# Side-chain substitutions in a minibinder against an MSMEG_0570 family protein

A binder for this site had to cover exposed nonpolar side chains while accommodating the charges right beside them. The target, an MSMEG_0570 family nitrogen starvation response protein from Actinomycetes, presented phenylalanines next to basic residues, a proline-rich tail, and acidic groups on a helix and near its N-terminus.

Target sequence: MPEMTMTVRWPDGREQECYSPSLVLHDYLAPGSYPVAEFERRSLQALEVASARVKEKFGFACTSAAATAAQIRHAAARYAPADAVTVVRLWPPLPGAAR

Starting sequence of the 94-residue minibinder: SREEAIRVMEEVIRATKEHLPEEYRVDIEYAKRILRLLKRSDEAVRFFAKVLVEAREILREVGGRRMSRREMYELAELLNLLRIGYRHWKARNQ

All structures described here, and all gains, losses and ties in binding, were computed rather than measured.

In the starting model, the binder's second helix met both terminal regions of the target, its third helix lay against target Lys57 and Phe58, and its fourth ran across the site. Each variant was built on, and compared with, the best design up to that point, called the parent sequence. Substitutions always refer to the binder.

Variant 1. When introduced into this binder, Val26→Glu and Tyr73→Arg improved predicted binding. In the fourth helix, Tyr73 had hydrogen-bonded to target Asp27; arginine formed a salt bridge instead and lay along target Leu94 and Pro95. In the second helix, position 26 exchanged its contact with target Pro2 for packing and a backbone hydrogen bond at target Met1. Pairing opposite charges plausibly helped, although neither substitution was tested alone. Both entered the parent sequence.

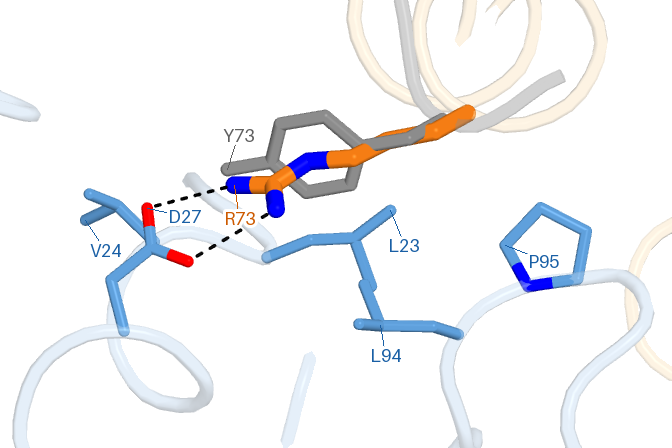
Tyr73→Arg, with the old side chain in gray, the new one in orange, and target residues including Asp27, Leu94 and Pro95 in blue. Throughout, dashed lines are the polar contacts of just the one model drawn; a bond that most other predictions lack is treated as absent in the text.

Variant 2. With Glu26→Asp and Arg69→Lys in place, the binder roughly matched the parent sequence in predicted binding. Lysine, in the fourth helix, reproduced the arginine's hydrogen bond to the backbone of target Gly96. The shorter aspartate still touched target Met1 but lost the hydrogen bond, suggesting that this bond mattered little. Neither substitution was kept.

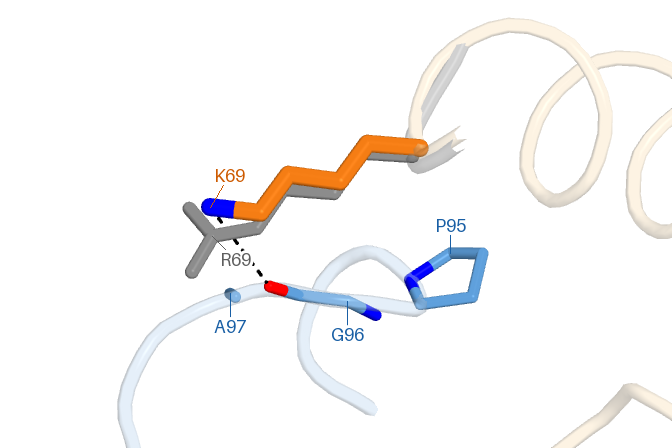
Arg69→Lys beside target Pro95, Gly96 and Ala97.

Variant 3. The modelled interaction between the target and the Glu77→Asp, Leu81→Ile variant suffered. Both positions lay in the fourth helix. Aspartate formed a salt bridge with target Arg53 but gave up the glutamate's hydrogen bond to target Ser22 and its packing against Leu23. Isoleucine, which branches closer to the backbone than leucine, contacted target Lys57 in place of Val54. Charge and hydrophobicity were conserved, so reach and shape probably made the difference.

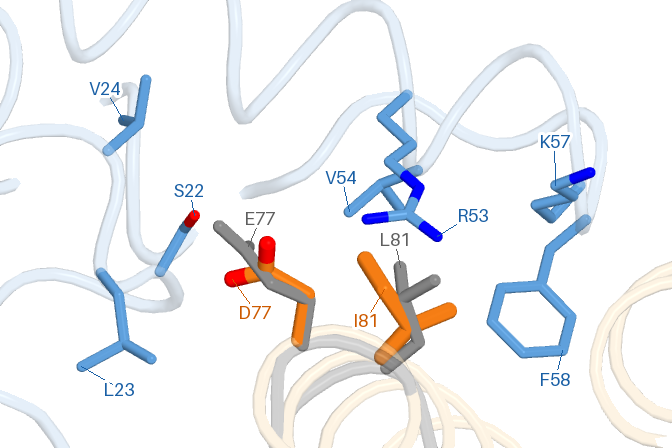
Glu77→Asp and Leu81→Ile among target Ser22, Leu23, Arg53, Val54 and Lys57.

Variant 4. Tyr24→Phe with Leu81→Ile was predicted, relative to the parent sequence, to be detrimental to binding. Without its hydroxyl, the second-helix ring stayed against target Pro92 and Pro95 and reached Met1, but could not hydrogen-bond to the backbone of target Pro93. Isoleucine again missed target Val54. Its presence in two unfavorable variants cast suspicion on it without isolating its effect.

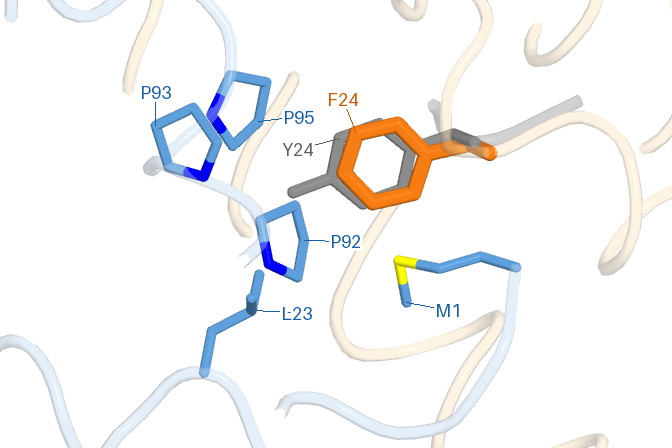
Tyr24→Phe with target Met1, Pro92, Pro93 and Pro95.

Variant 5. Introducing Glu26→Gln and Glu77→Asn impaired computed binding. Each replaced an acid with a neutral amide. Glutamine preserved the backbone hydrogen bond to target Met1, though not the packing. Asparagine bonded to the backbone of target Leu23 instead of to Ser22, and binder Arg73 lost touch with target Pro95. A short amide may have been a poor stand-in for the longer, charged Glu77.

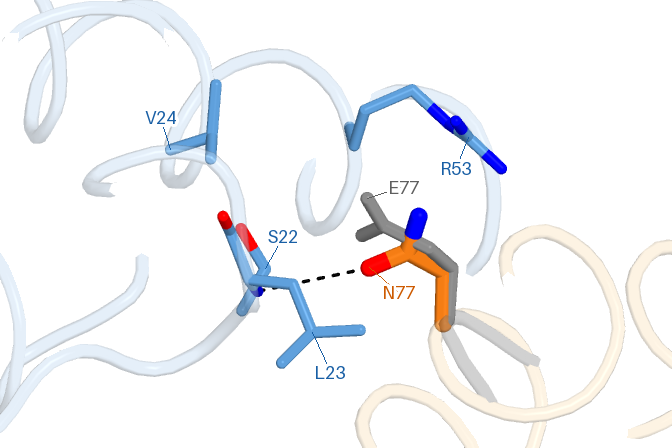
Glu77→Asn near target Ser22, Leu23, Val24 and Arg53.

Variant 6. With Met72→Leu and Leu81→Trp in its fourth helix, the binder was predicted to underperform the parent sequence. Leucine maintained the methionine's contact with target Pro95, while tryptophan spread to target Ser22 and Lys57 but left Phe58. Farther away, binder Pro21 and Tyr24 came off target Pro95, and the tyrosine's hydrogen bond disappeared. The bulky indole may have changed how the whole binder sat.

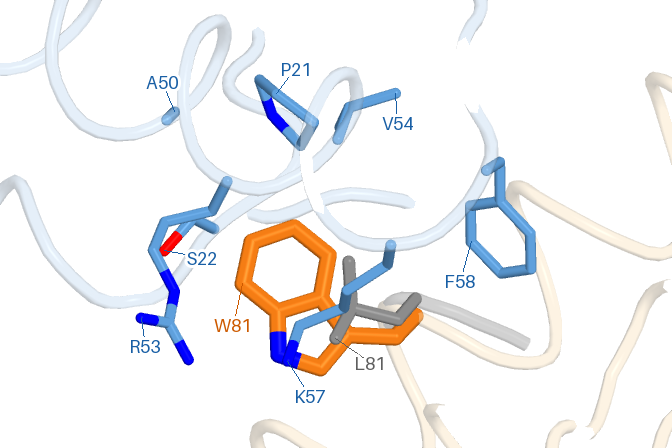
Leu81→Trp with target Ser22, Arg53, Val54, Lys57 and Phe58.

Variant 7. The computed interaction between the target and the Arg73→Leu, His88→Trp variant suffered greatly. Leucine rested against target Leu23 and Leu94 but offered no charge to target Asp27, and binder Arg69 lost its hold on target Gly96. Tryptophan, late in the fourth helix, touched target Phe60 as histidine had. The missing salt bridge was the more visible explanation, although the larger ring could also have contributed.

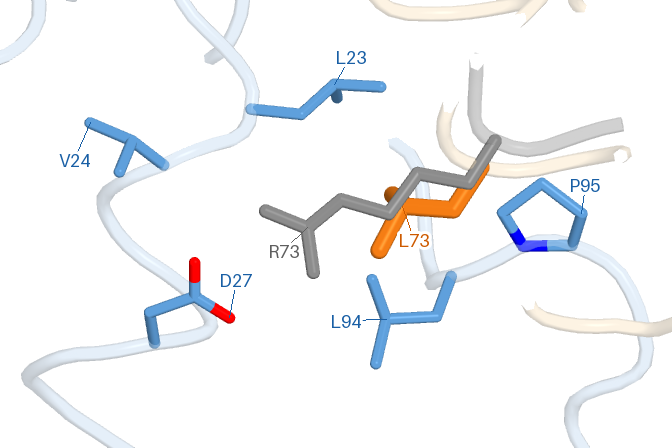
Arg73→Leu beside target Leu23, Asp27, Leu94 and Pro95.

Variant 8. Glu77→Leu with Arg87→Tyr was expected to be detrimental to binding, relative to the parent sequence. Leucine found nonpolar partners in target Leu23 and Val24 but could not hydrogen-bond to Ser22. Farther along the fourth helix, Arg87 had formed a salt bridge with target Glu3, which tyrosine only grazed. The added nonpolar contact apparently did not make up for the lost polar pairings.

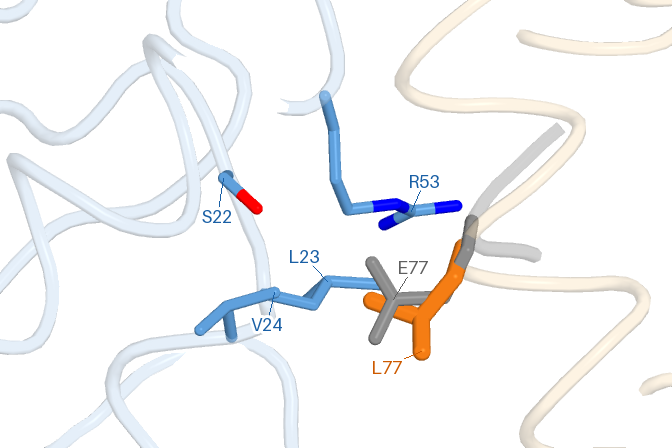
Glu77→Leu facing target Ser22, Leu23, Val24 and Arg53.

Variant 9. When introduced alone, Asp27→His improved predicted binding. The binder's Asp27, in its second helix, had only brushed target Met1, and histidine made no lasting contact, so direct interactions did not explain the gain. Elsewhere, binder Asn80 met target Glu3, and binder Arg83 gained a hydrogen bond to the backbone of target Pro2. Removing a negative charge may have helped the target's N-terminus settle. His27 joined the parent sequence.

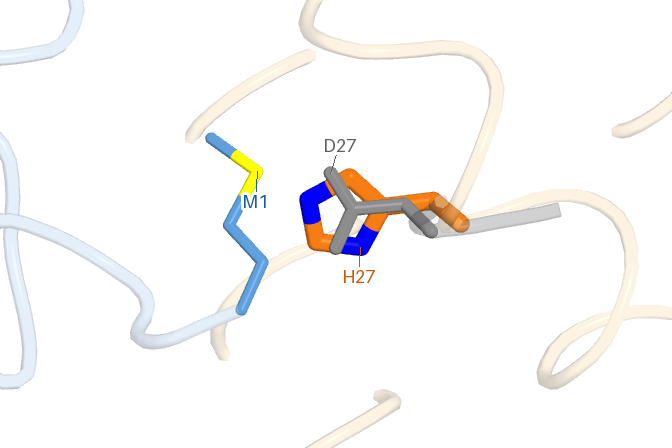
Binder Asp27→His with target Met1.

Variant 10. With Leu20→Met and Leu81→Arg in place, the binder fell far below the parent sequence in predicted binding. Methionine, in a loop, made firmer contact with target Pro95. Arginine, however, abandoned the leucine's packing against target Val54 and Phe58 and brought a positive charge close to target Arg53, whose salt bridge with binder Glu54 broke. Repulsion and lost hydrophobic contact probably acted together.

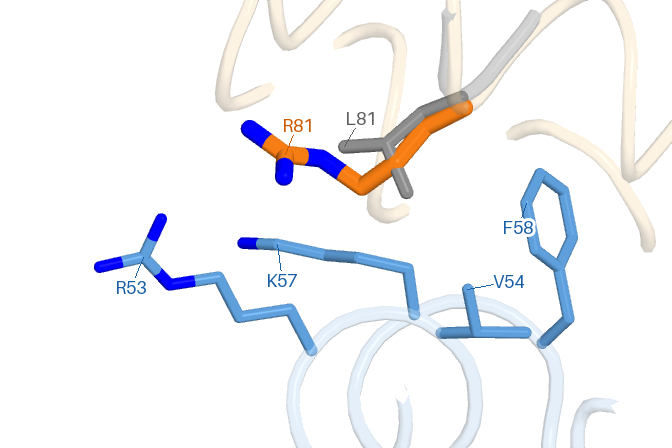
Leu81→Arg among target Arg53, Val54, Lys57 and Phe58.

Variant 11. The modelled interaction between the target and the Asn80→Val variant weakened. This fourth-helix position touched target Glu3 before and after, so its own contact gave no explanation. Other contacts shifted both ways: binder Glu23 reached target Trp91, while binder Arg73 left target Pro95 and binder Leu81 left target Lys57. The branched, nonpolar valine may have disturbed the seating of the helix.

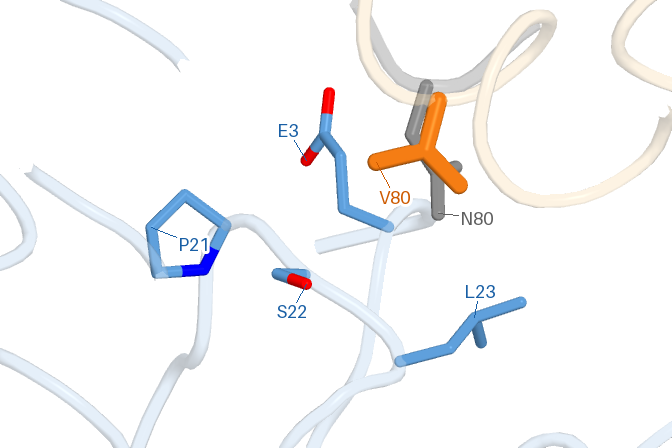
Asn80→Val near target Glu3, Pro21, Ser22 and Leu23.

Variant 12. Ala55→Leu with Arg83→Ser was predicted, relative to the parent sequence, to be beneficial for binding. In the fourth helix, Arg83 had bonded to the backbone of target Met1 and Pro2 and paired with Glu3. Serine sat against Pro2 and hydrogen-bonded to Glu3, and binder Glu26 and His27 now also reached that proline, perhaps because the smaller residue left room. Position 55, in the third helix, had no stable target contact in either form, so any contribution was presumably indirect. Both substitutions were carried forward, their separate effects unknown.

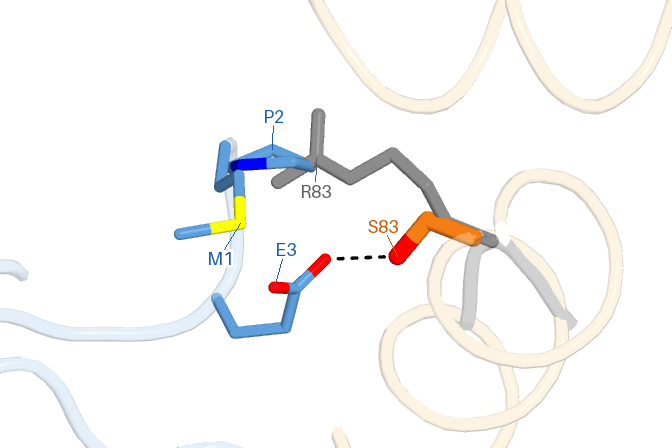
Arg83→Ser beside target Met1, Pro2 and Glu3.

Variant 13. Introducing Tyr24→Phe and Glu26→Tyr had essentially no effect on computed binding. Phenylalanine retained the packing against target Leu23, Pro92 and Pro95 without the hydrogen bond to Pro93. The new Tyr26 touched target Met1 and bonded to the backbone of Pro2, while binder His27, Tyr30 and Ser83 lost contact with that proline. Either the hydroxyl at position 24 was dispensable or gains offset losses. The parent sequence stayed unchanged.

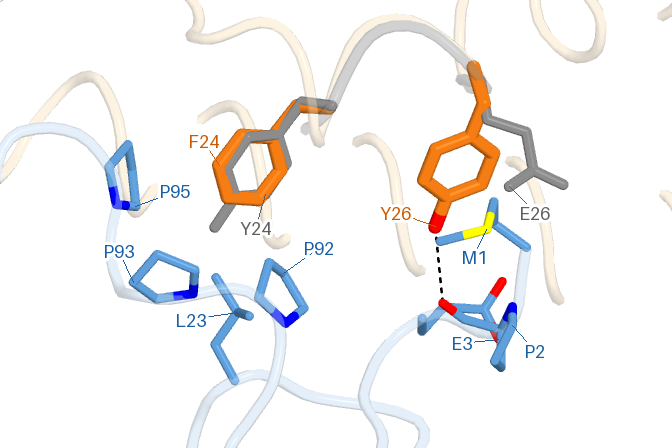
Tyr24→Phe and Glu26→Tyr with target Met1, Pro2, Leu23, Pro92, Pro93 and Pro95.

Variant 14. With Glu54→Ala in place, the binder was predicted to bind about as well as the parent sequence. The third-helix glutamate had formed a salt bridge with target Lys57, and alanine put nothing in its place. An ion pair can contribute little when it barely repays the cost of shedding water, which may have been the case here. The parent sequence kept Glu54.

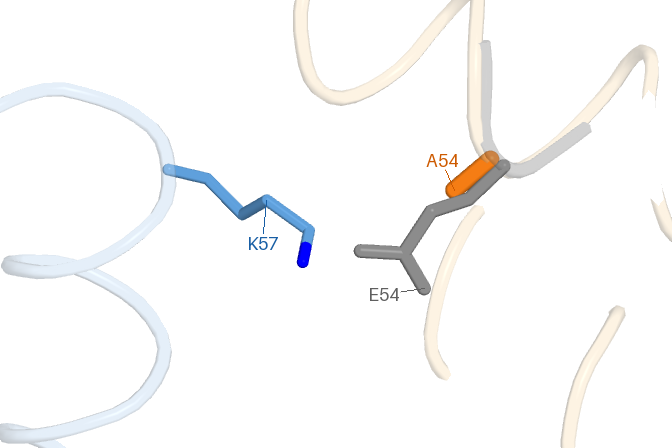
Glu54→Ala opposite target Lys57.

Variant 15. The predicted interaction between the target and the Phe47→Tyr, Glu77→Phe variant suffered severely. In the parent sequence, Glu77 now hydrogen-bonded to target Ser22 and the Leu23 backbone and paired with target Arg53. Phenylalanine replaced this network with nonpolar contacts to target Leu23, Val24 and Leu94. In the third helix, Tyr47 held on to target Phe58 but lost Phe60. Both changes could have been costly.

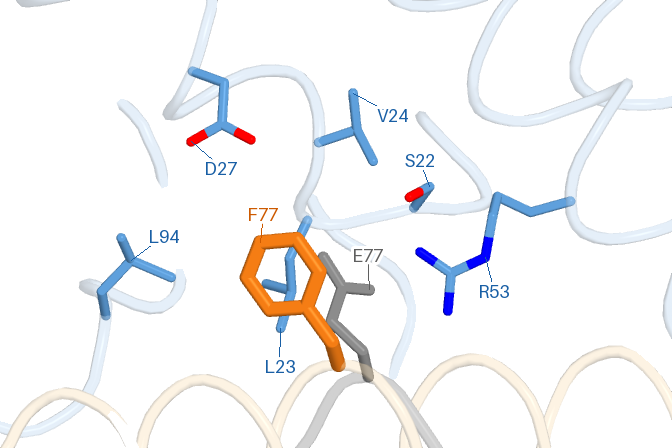
Glu77→Phe amid target Ser22, Leu23, Val24, Arg53 and Leu94.

Variant 16. Tyr24→Glu with Arg73→Ala was computed to be strongly detrimental relative to the parent sequence. Glutamate merely skimmed the target prolines that the aromatic ring had covered. Alanine lost the salt bridge to target Asp27 and scarcely reached target Leu94 and Pro95. Proline rings pack well against aromatic faces, and the two substitutions together probably left the target's tail poorly supported.

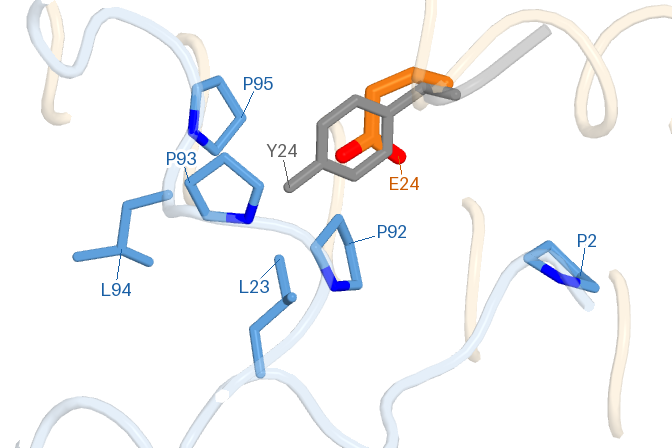
Tyr24→Glu with target Leu23, Pro92, Pro93 and Pro95.

Variant 17. When introduced together, Phe48→Met and Glu77→Met sharply impaired predicted binding. In the third helix, Met48 hardly reached target Phe58, against which the ring had rested. Met77 retained contact with target Leu23 but none of the glutamate's polar bonds. Methionine is similar to glutamate in length, so reach alone appeared insufficient, though the lost aromatic packing may have shared the blame.

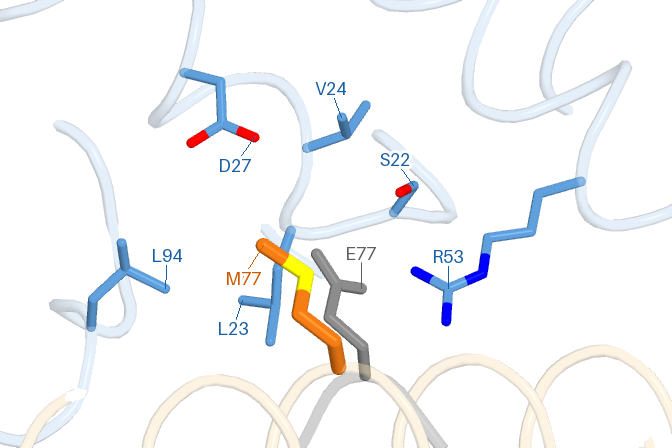
Glu77→Met near target Ser22, Leu23, Val24 and Arg53.

Variant 18. With Leu81→Ile and His88→Glu in place, the binder was expected to underperform the parent sequence by a wide margin. Isoleucine kept target Lys57 and Phe58 but lost Arg53 and, once again, Val54. Glutamate still touched target Phe60, but set a carboxylate against a nonpolar ring. That mismatch may have compounded the poorer fit at position 81.

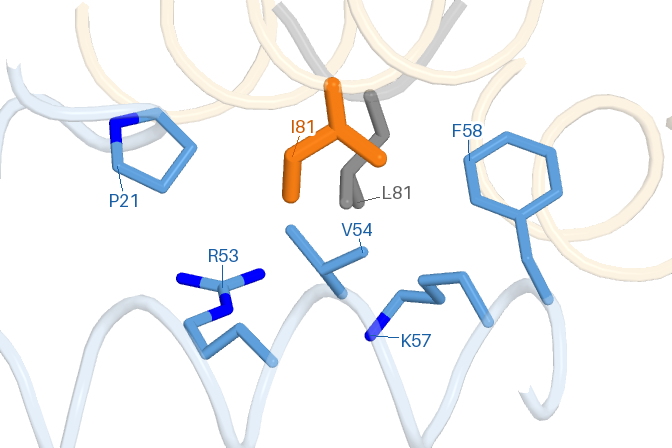
Leu81→Ile among target Arg53, Val54, Lys57 and Phe58.

The best design overall was variant 12, which carried Val26→Glu, Asp27→His, Ala55→Leu, Tyr73→Arg and Arg83→Ser. It was predicted to bind far better than the starting design, and its interface was modelled with confidence.

Final sequence: SREEAIRVMEEVIRATKEHLPEEYREHIEYAKRILRLLKRSDEAVRFFAKVLVELREILREVGGRRMSRREMRELAELLNLLSIGYRHWKARNQ

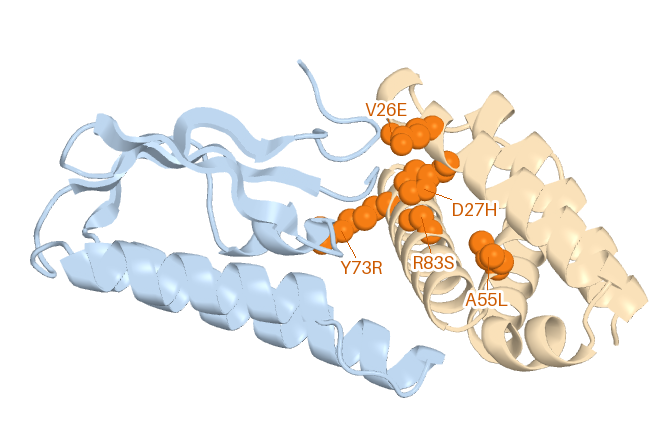
The final complex, with the target in pale blue, the binder in pale orange and the side chains that differ from the start as orange spheres.

The predictions favored a fourth helix that alternated charged and nonpolar side chains to match the target. Binder Arg73 supplied a positive charge for target Asp27, binder Glu77 a long carboxylate for target Ser22, Arg53 and the Leu23 backbone, and binder Leu81 a medium-sized hydrophobic group for target Val54 and Phe58. Every variant that replaced one of these fared worse, although each also carried a second substitution.

Around this center, the favored designs set rings against rings: binder Tyr24 on the target's proline-rich tail, and binder Phe47, Phe48 and His88 on the patch formed by target Phe58 and Phe60. At the target's N-terminus, they offered binder Asn80, a small polar Ser83 and a positive Arg87, with histidine preferred to aspartate at binder position 27. Binder positions 26, 54 and 69 appeared more tolerant. The predictions argued against shortened or uncharged side chains at binder position 77; isoleucine, tryptophan or arginine at 81; aliphatic residues at 73; valine at 80; and acids in place of the rings at 24 and 88.